# Shaping a minibinder against a PhoH-like protein

Target, a PhoH-like protein (possibly a single domain): MTQERIDLANKFVDLILPRLVTQHADAISTNLDGLRLMLNRTDDPRIRADLEASANKLEKFLQVDTQEALHKIMVEGFSKEFTVKELKELIHQEEMNIRVQAVASSMEAAIEKLLQ

Starting binder, 64 residues: SFIAAVEEFFRLFADILIDIFEPVINSSDDDDDRELLRRMLASYNDALDEFMDQIRGISRRRRR

Predicted complex (target, then binder):
Amino acid sequence: MTQERIDLANKFVDLILPRLVTQHADAISTNLDGLRLMLNRTDDPRIRADLEASANKLEKFLQVDTQEALHKIMVEGFSKEFTVKELKELIHQEEMNIRVQAVASSMEAAIEKLLQ
Amino acid sequence: SFIAAVEEFFRLFADILIDIFEPVINSSDDDDDRELLRRMLASYNDALDEFMDQIRGISRRRRR
């Protein structure tokens, strides 16, 4: 396969994957916080040991570089399934989506400030 | 396809979360804590489904 398809797939995945990895890590972190709240309220030593083991496992999964593994899978997939033209279009559309989201976020912050 | 590989990757995390949460959900004496843990697990699965929908939506765009 061409190096251009691989380079474009890398660029596209670099645009989309960090947000999705962050959302995933946040979901796991929220679950970890919940387990720790239960630890503070649980007196049974066996349940506490299970909760601590579970929290440690989640902490280790938060530290796993999920971005690197997913990056490889997605780059290979997009470089094989999409043409150069399609990848360029996907990149353009995602760059526009990012700009639209930045404007939307600025509008939400301004509206929140007005409603205070 | 690579979409299946991505989904399988995230399903491993979902399975681990279930294995972590089910024992403490089943053994908890506090109904509020059990419900919180169930809602947290459900929320993670909803986030995973949304993530996979975004990836599937990208794949479908060239057919529109």

The site is largely helical, mixing hydrophobic target residues such as Leu20, Met38, Phe61, Leu70 and Phe78 with polar ones such as His24, Asp50 and Glu81. The binder covers it with two helices joined by a loop.

Every structure and binding outcome here comes from computation, not experiment. All substitutions are in the binder, and each mutant is built from and compared with the reference, the best design so far.

## The chain ends and the His24 patch

Ser1 grazes target Glu81. What does Ser1 to Thr do?

Result: The modelled interface deteriorates sharply, with no reliable placement of the binder. Such a marginal contact does not explain the loss.

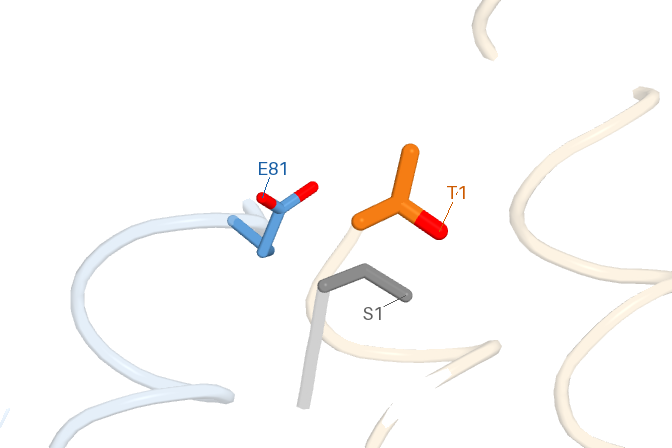
Ser1 to Thr near target Glu81, with the old side chain gray, the new one orange and target residues blue. Each close-up shows one of several predicted models, with close polar atoms joined by dashes; the text follows the consensus of the predictions, so the two can differ.

Phe10 rests on target His24 and Leu70. Arg62 meets target Phe82, hydrogen-bonds to the Glu81 backbone and forms a salt bridge with Glu86. How does Phe10 to Tyr with Arg62 to Lys fare?

Result: Predicted binding is greatly reduced. The binder's position is uncertain, and the two effects cannot be separated.

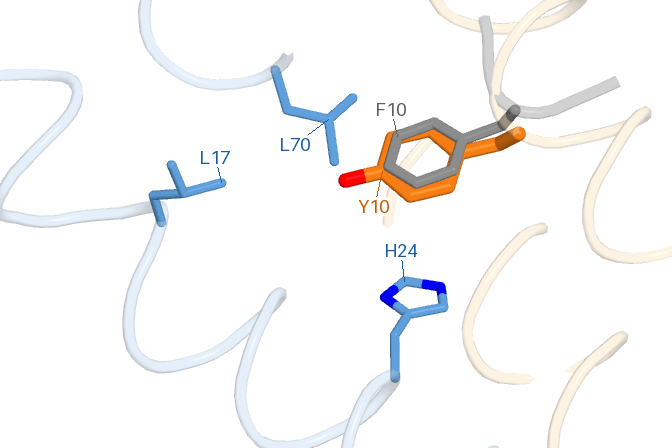
Phe10 to Tyr, with target Leu17, His24 and Leu70.

What about Phe10 to Ala, at that same patch, with Ser59 to Lys, where serine brushes target Phe82?

Result: Again no dependable complex emerges, and predicted binding is much reduced. Losing the ring may leave a cavity, though lysine could also contribute.

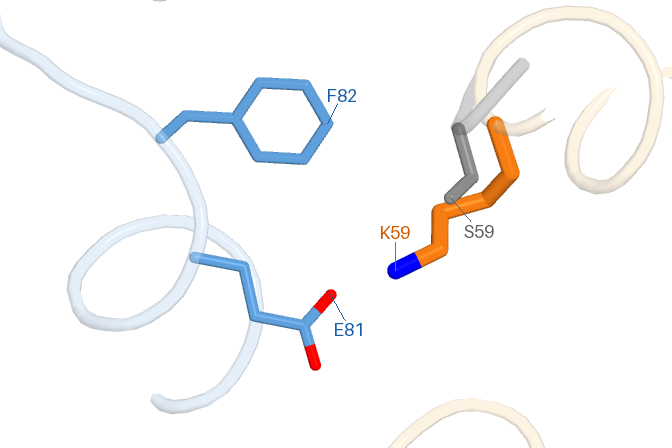
Ser59 to Lys, overlaid on the earlier pose, with target Glu81 and Phe82.

Phe51 lies against target Leu20. What follows from Phe51 to Leu together with Phe10 to Ser?

Result: The modelled interface deteriorates badly, without a trustworthy pose. Small, polar serine is probably a poor cover for target Leu70, but its effect is not isolated.

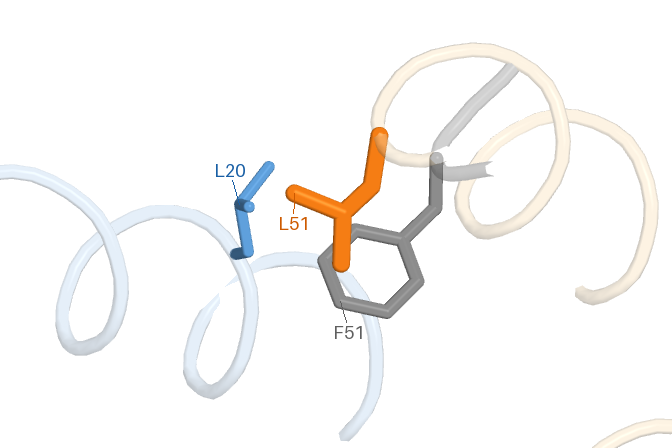
Phe51 to Leu, overlaid on the earlier pose, with target Leu20.

What does Ser59 to Val do to the faint contact with target Phe82?

Result: Predicted binding is improved, and this mutant becomes the reference. Valine packs against the ring, plausibly burying hydrophobic surface that serine leaves open.

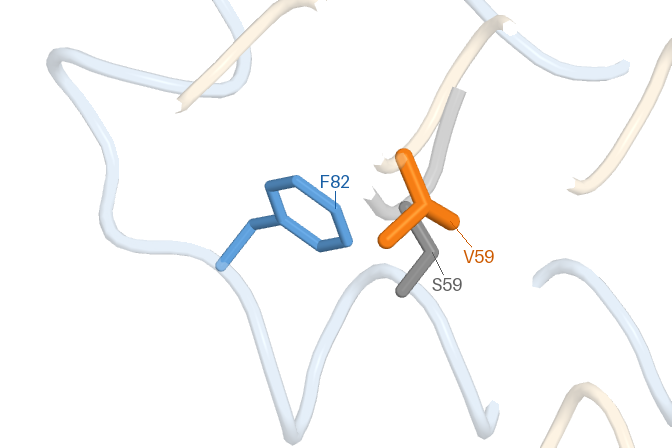
Ser59 to Val beside target Phe82.

## The connecting loop and the helix faces

Val24 sits on target Asp50 and Leu51, while Ser28 just reaches target Ile47. How do Val24 to Leu and Ser28 to Phe fare together?

Result: The modelled interface improves, and both substitutions join Val59 in the reference. Leu24 keeps valine's partners, and Phe28 spreads over target Met38, Ile47 and Leu51. A hydrogen bond to the target shifts from binder Ile20 to Met40. Covering the hydrophobic patch likely helps, though neither substitution is tested alone.

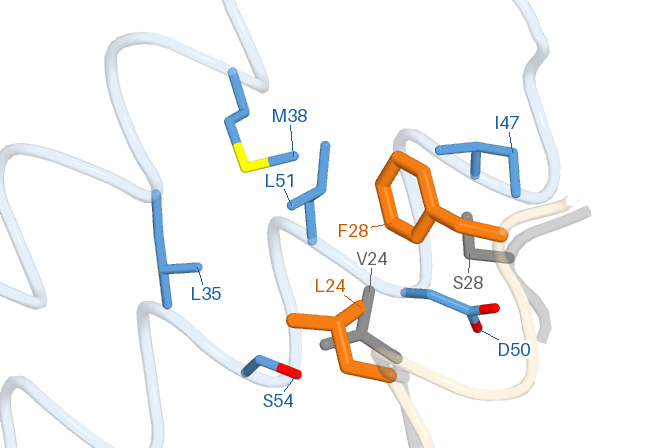
Val24 to Leu and Ser28 to Phe, with target Leu35, Met38, Ile47, Asp50, Leu51 and Ser54.

Phe2 covers target Gly77, Phe78 and Glu81, and Leu24 meets target Asp50 and Leu51. What happens with Phe2 to Met and Leu24 to Phe?

Result: Predicted binding is strongly reduced. Met2 trades target Glu81 for Met74, and Phe24 adds target Leu35, but binder Phe13 and Met40 lose packing. The larger ring may disturb the fit.

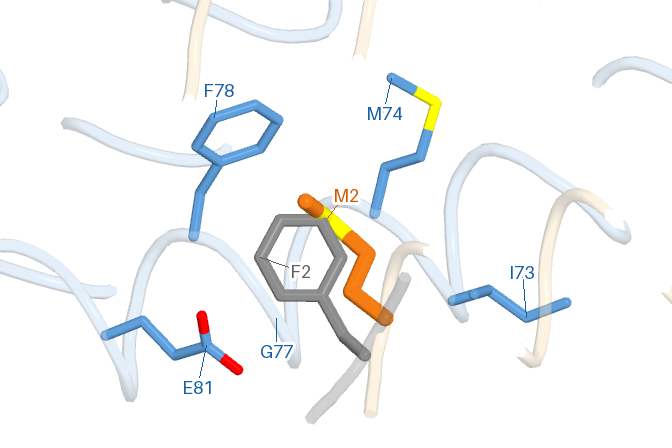
Phe2 to Met, with target Ile73, Met74, Gly77, Phe78 and Glu81.

Ser27 skims target Arg46, Ile47 and Asp50. Tyr44 hydrogen-bonds to target His24 and lies across His24, Ala27 and Ile28. What do Ser27 to Asn and Tyr44 to Trp bring?

Result: The modelled interface deteriorates markedly. Asn27 bonds to target Asp50, and Trp44 retains His24 but leaves Ala27 and Ile28. Binder Leu17 and Gln54 also lose contacts, suggesting that the bulkier ring may sit poorly.

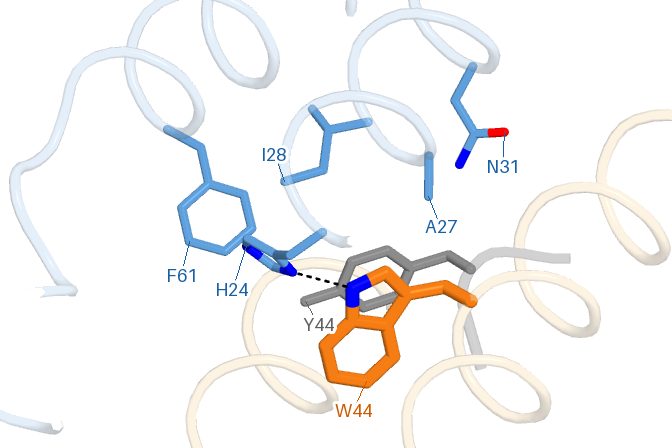
Tyr44 to Trp, with target His24, Ala27, Ile28, Asn31 and Phe61.

Ser1 hardly meets target Glu81, and Ile55 lightly touches target Leu20 and Met74. How does Ser1 to His with Ile55 to Phe compare?

Result: Predicted binding is far lower. His1 stays peripheral. Phe55 reaches target Met74 and Phe78, and other contacts appear, but binder Ile58 loses Phe78 and Met40 its hydrogen bond. Crowding is one possible cause.

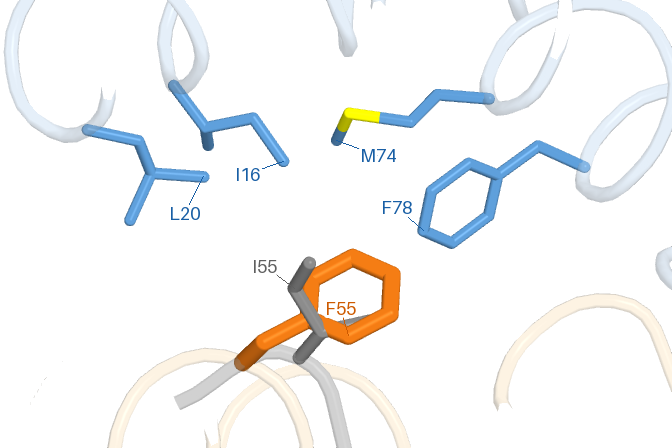
Ile55 to Phe, with target Ile16, Leu20, Met74 and Phe78.

## Position 10 and the loop's neighbours

Phe10 contacts target His24 and Leu70, and Leu36 contacts target Met38. What comes of Phe10 to Tyr with Leu36 to Arg?

Result: Predicted binding is essentially unchanged, so the reference stays. Both keep their partners. Arg36 brings like charge near target Arg41, whose salt bridge with binder Asp33 disappears, apparently at little net cost.

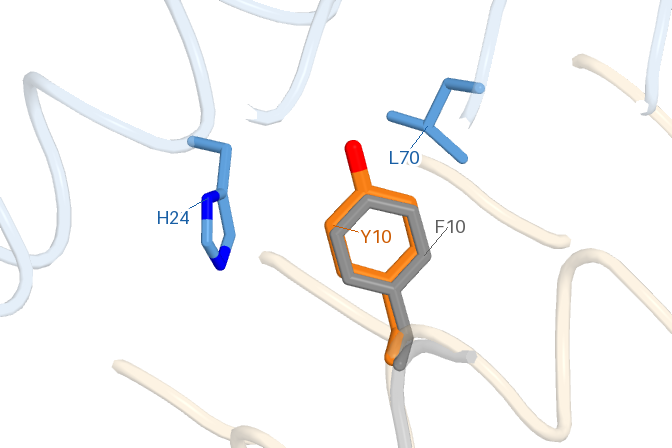
Phe10 to Tyr, with target His24 and Leu70.

And if Phe10 to Tyr accompanies Phe51 to Pro, over target Leu20?

Result: The modelled interface deteriorates. Pro51 touches target Leu20 and Gln23, but Tyr10 leaves His24, and binder Met40 and Gln54 lose hydrogen bonds. Proline lacks a backbone NH and may distort the second helix.

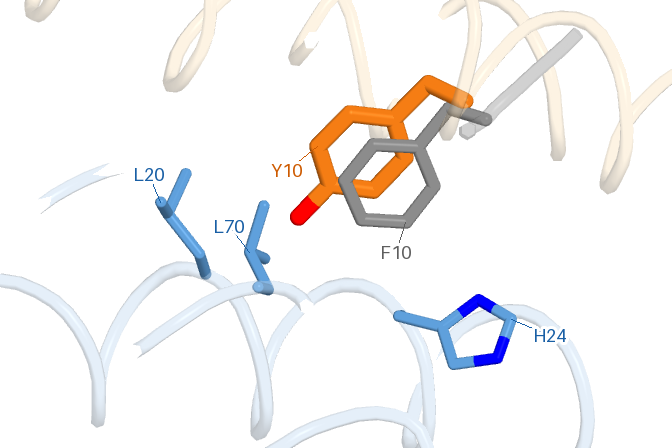
Phe10 to Tyr, with target Leu20, His24 and Leu70.

What if Phe10 to Tyr is paired with Leu24 to Asn, beside target Asp50 and Leu51?

Result: Predicted binding is severely reduced. The binder shifts, putting Asn24 on target Met38 and Tyr10 on target Leu20. Polar asparagine probably cannot replace leucine as a hydrophobic anchor.

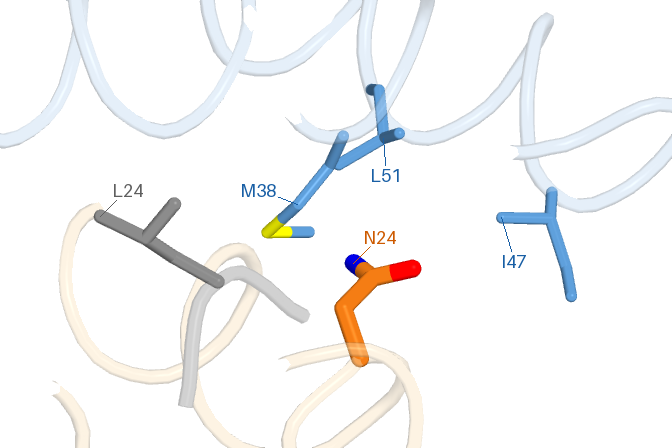
Leu24 to Asn, with the old binder overlaid on the new pose, near target Met38, Ile47 and Leu51.

Ser27 is on the fringe of target Arg46, Ile47 and Asp50. What does Ser27 to Lys do?

Result: Predicted binding is about the same, and serine stays. Lys27 forms a salt bridge with target Asp50, but water may compete for this peripheral pair.

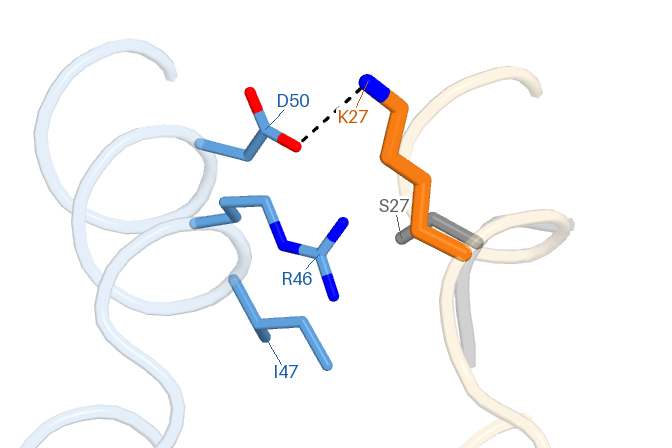
Ser27 to Lys, with target Arg46, Ile47 and Asp50.

## The Phe82 end and the first helix

Leu24 lies on target Asp50 and Leu51. Arg62 touches target Phe82 and bonds to the Glu81 backbone. How do Leu24 to Phe and Arg62 to Tyr perform?

Result: The modelled interface deteriorates substantially. Tyr62 covers target Phe82, Glu86, Glu89 and Leu90 and bonds to Gln93. Phe24 keeps its partners, but binder Phe13, Leu17 and Phe28 lose packing. Phe24 now features in two large losses, suggesting excess bulk without proving it.

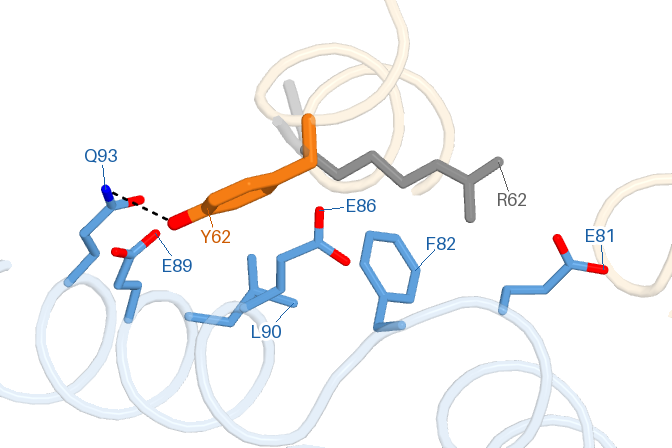
Arg62 to Tyr, with target Glu81, Phe82, Glu86, Glu89, Leu90 and Gln93.

Phe2 and Arg62 both meet target Glu81, with Phe2 also on Gly77 and Phe78 and Arg62 on Phe82. What about Phe2 to Tyr with Arg62 to Glu?

Result: Predicted binding is reduced. Tyr2 adds target Phe82 and a backbone hydrogen bond with Glu81. Glu62 lands near target Glu86 and Glu89, where repulsion plausibly outweighs any gain.

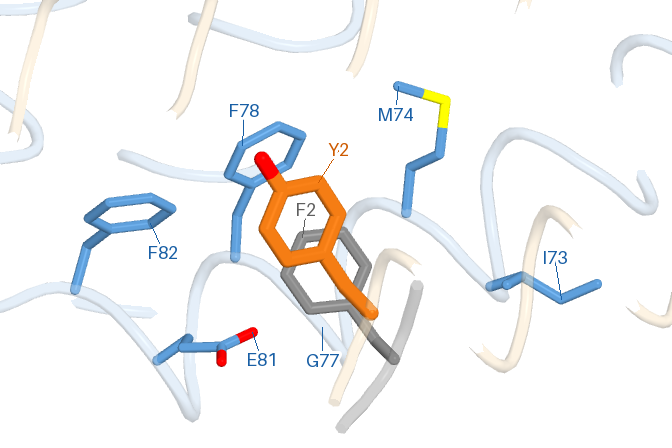
Phe2 to Tyr, with target Ile73, Met74, Gly77, Phe78, Glu81 and Phe82.

What does Phe10 to Tyr do alone, against target His24 and Leu70?

Result: The modelled interface holds steady, and Phe10 remains. Tyrosine keeps both contacts. Its neutrality points to Pro51 and Asn24 as the likelier causes of their mutants' losses.

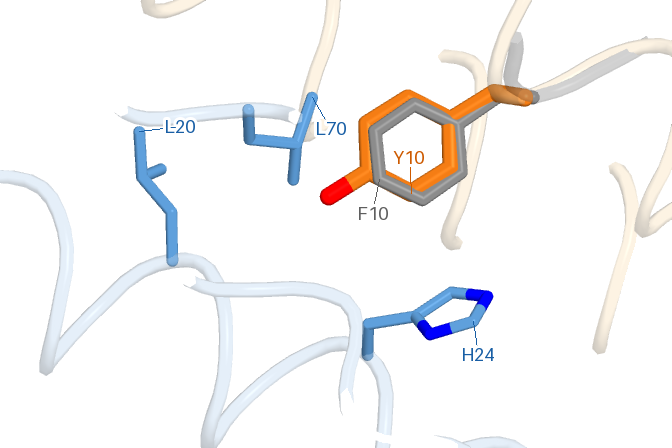
Phe10 to Tyr, with target Leu20, His24 and Leu70.

Phe2 lies over target Gly77, Phe78 and Glu81. Gln54 touches target Leu20 and bonds to Gln23. How do Phe2 to Leu and Gln54 to Asn compare?

Result: Predicted binding is roughly unchanged, and neither is kept. Leu2 packs on target Met74, Gly77 and Phe78 and makes a backbone hydrogen bond with Glu81. The shorter Asn54 loses Gln23, perhaps offset by new packing from binder Phe9 and Phe51.

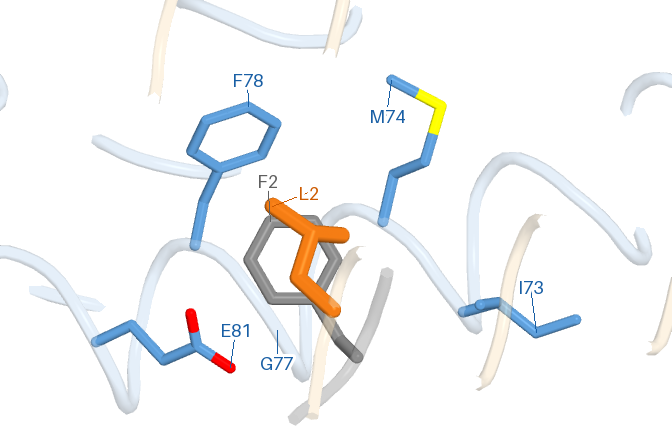
Phe2 to Leu, with target Ile73, Met74, Gly77, Phe78 and Glu81.

## The second helix over target Leu20

Phe51 touches target Leu20, while Arg62 holds target Glu81 and Phe82. What do Phe51 to Ile and Arg62 to Lys do?

Result: The modelled interface improves, and both enter the reference. Ile51 nestles against target Leu20, Gln23 and His24, and binder Ile55 also settles onto Leu20. Lys62 makes no lasting contact, so closer packing around isoleucine is the likelier explanation, though untested alone.

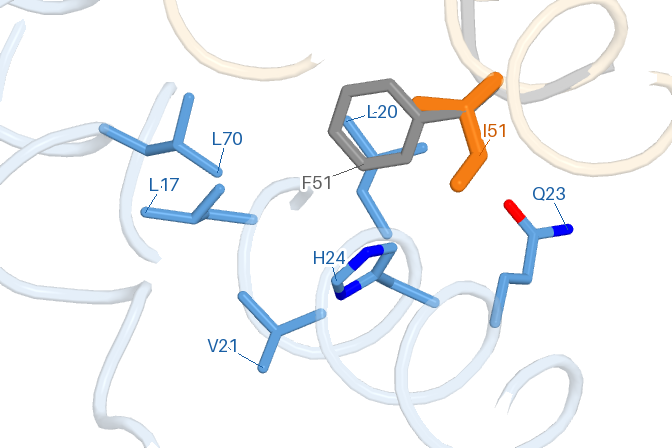
Phe51 to Ile, with target Leu17, Leu20, Val21, Gln23, His24 and Leu70.

Leu48 grazes target His24, and Ile51 meets target Leu20, Gln23 and His24. What follows from Leu48 to Tyr with Ile51 to Gln?

Result: Predicted binding is heavily reduced. Tyr48 finds no stable partner. Gln51 bonds to the target Leu20 backbone and touches Gln23, but binder Gln54 and Ile55 lose packing. The hydrogen bond may not repay the lost hydrophobic fit.

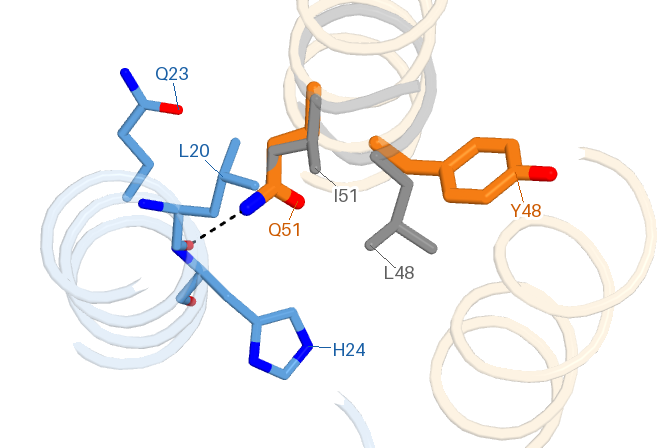
Ile51 to Gln and Leu48 to Tyr, with target Leu20, Gln23 and His24.

## The whole complex

The best design carries Val24 to Leu, Ser28 to Phe, Phe51 to Ile, Ser59 to Val and Arg62 to Lys. Its interface is confidently modelled, and predicted binding is greatly improved over the start.

Final binder: SFIAAVEEFFRLFADILIDIFEPLINSFDDDDDRELLRRMLASYNDALDEIMDQIRGIVRRKRR

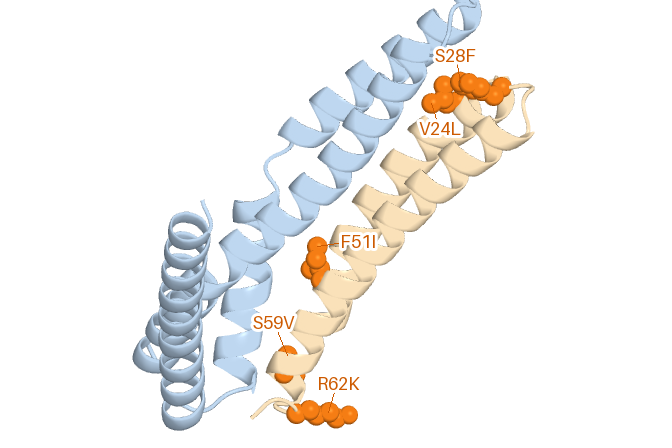
The final complex, with the target pale blue, the binder pale orange and substituted side chains as orange spheres.

## What this target wants

The predictions favor a long hydrophobic face. Binder Phe9, Phe13, Leu17 and Phe21 cover the target around Leu35, Leu58, Phe61 and Leu70, although they go untested. Position 10 accepts Phe or Tyr in the improved reference, while Tyr44 supplies both packing and a hydrogen bond at target His24.

The favored additions are Leu24 with Phe28 around target Leu51, Ile51 over target Leu20 (introduced with Lys62), and Val59 near target Phe82. Position 2 appears to tolerate Leu, and a salt bridge from position 27 adds little.

The predictions argue against polar residues at 24 or 51, proline at 51, small residues at 10, larger rings at 24, 44 or 55, and negative charge at 62. These warnings come from paired substitutions and remain tentative. Throughout, an added contact is no guarantee of better predicted binding when packing elsewhere gives way.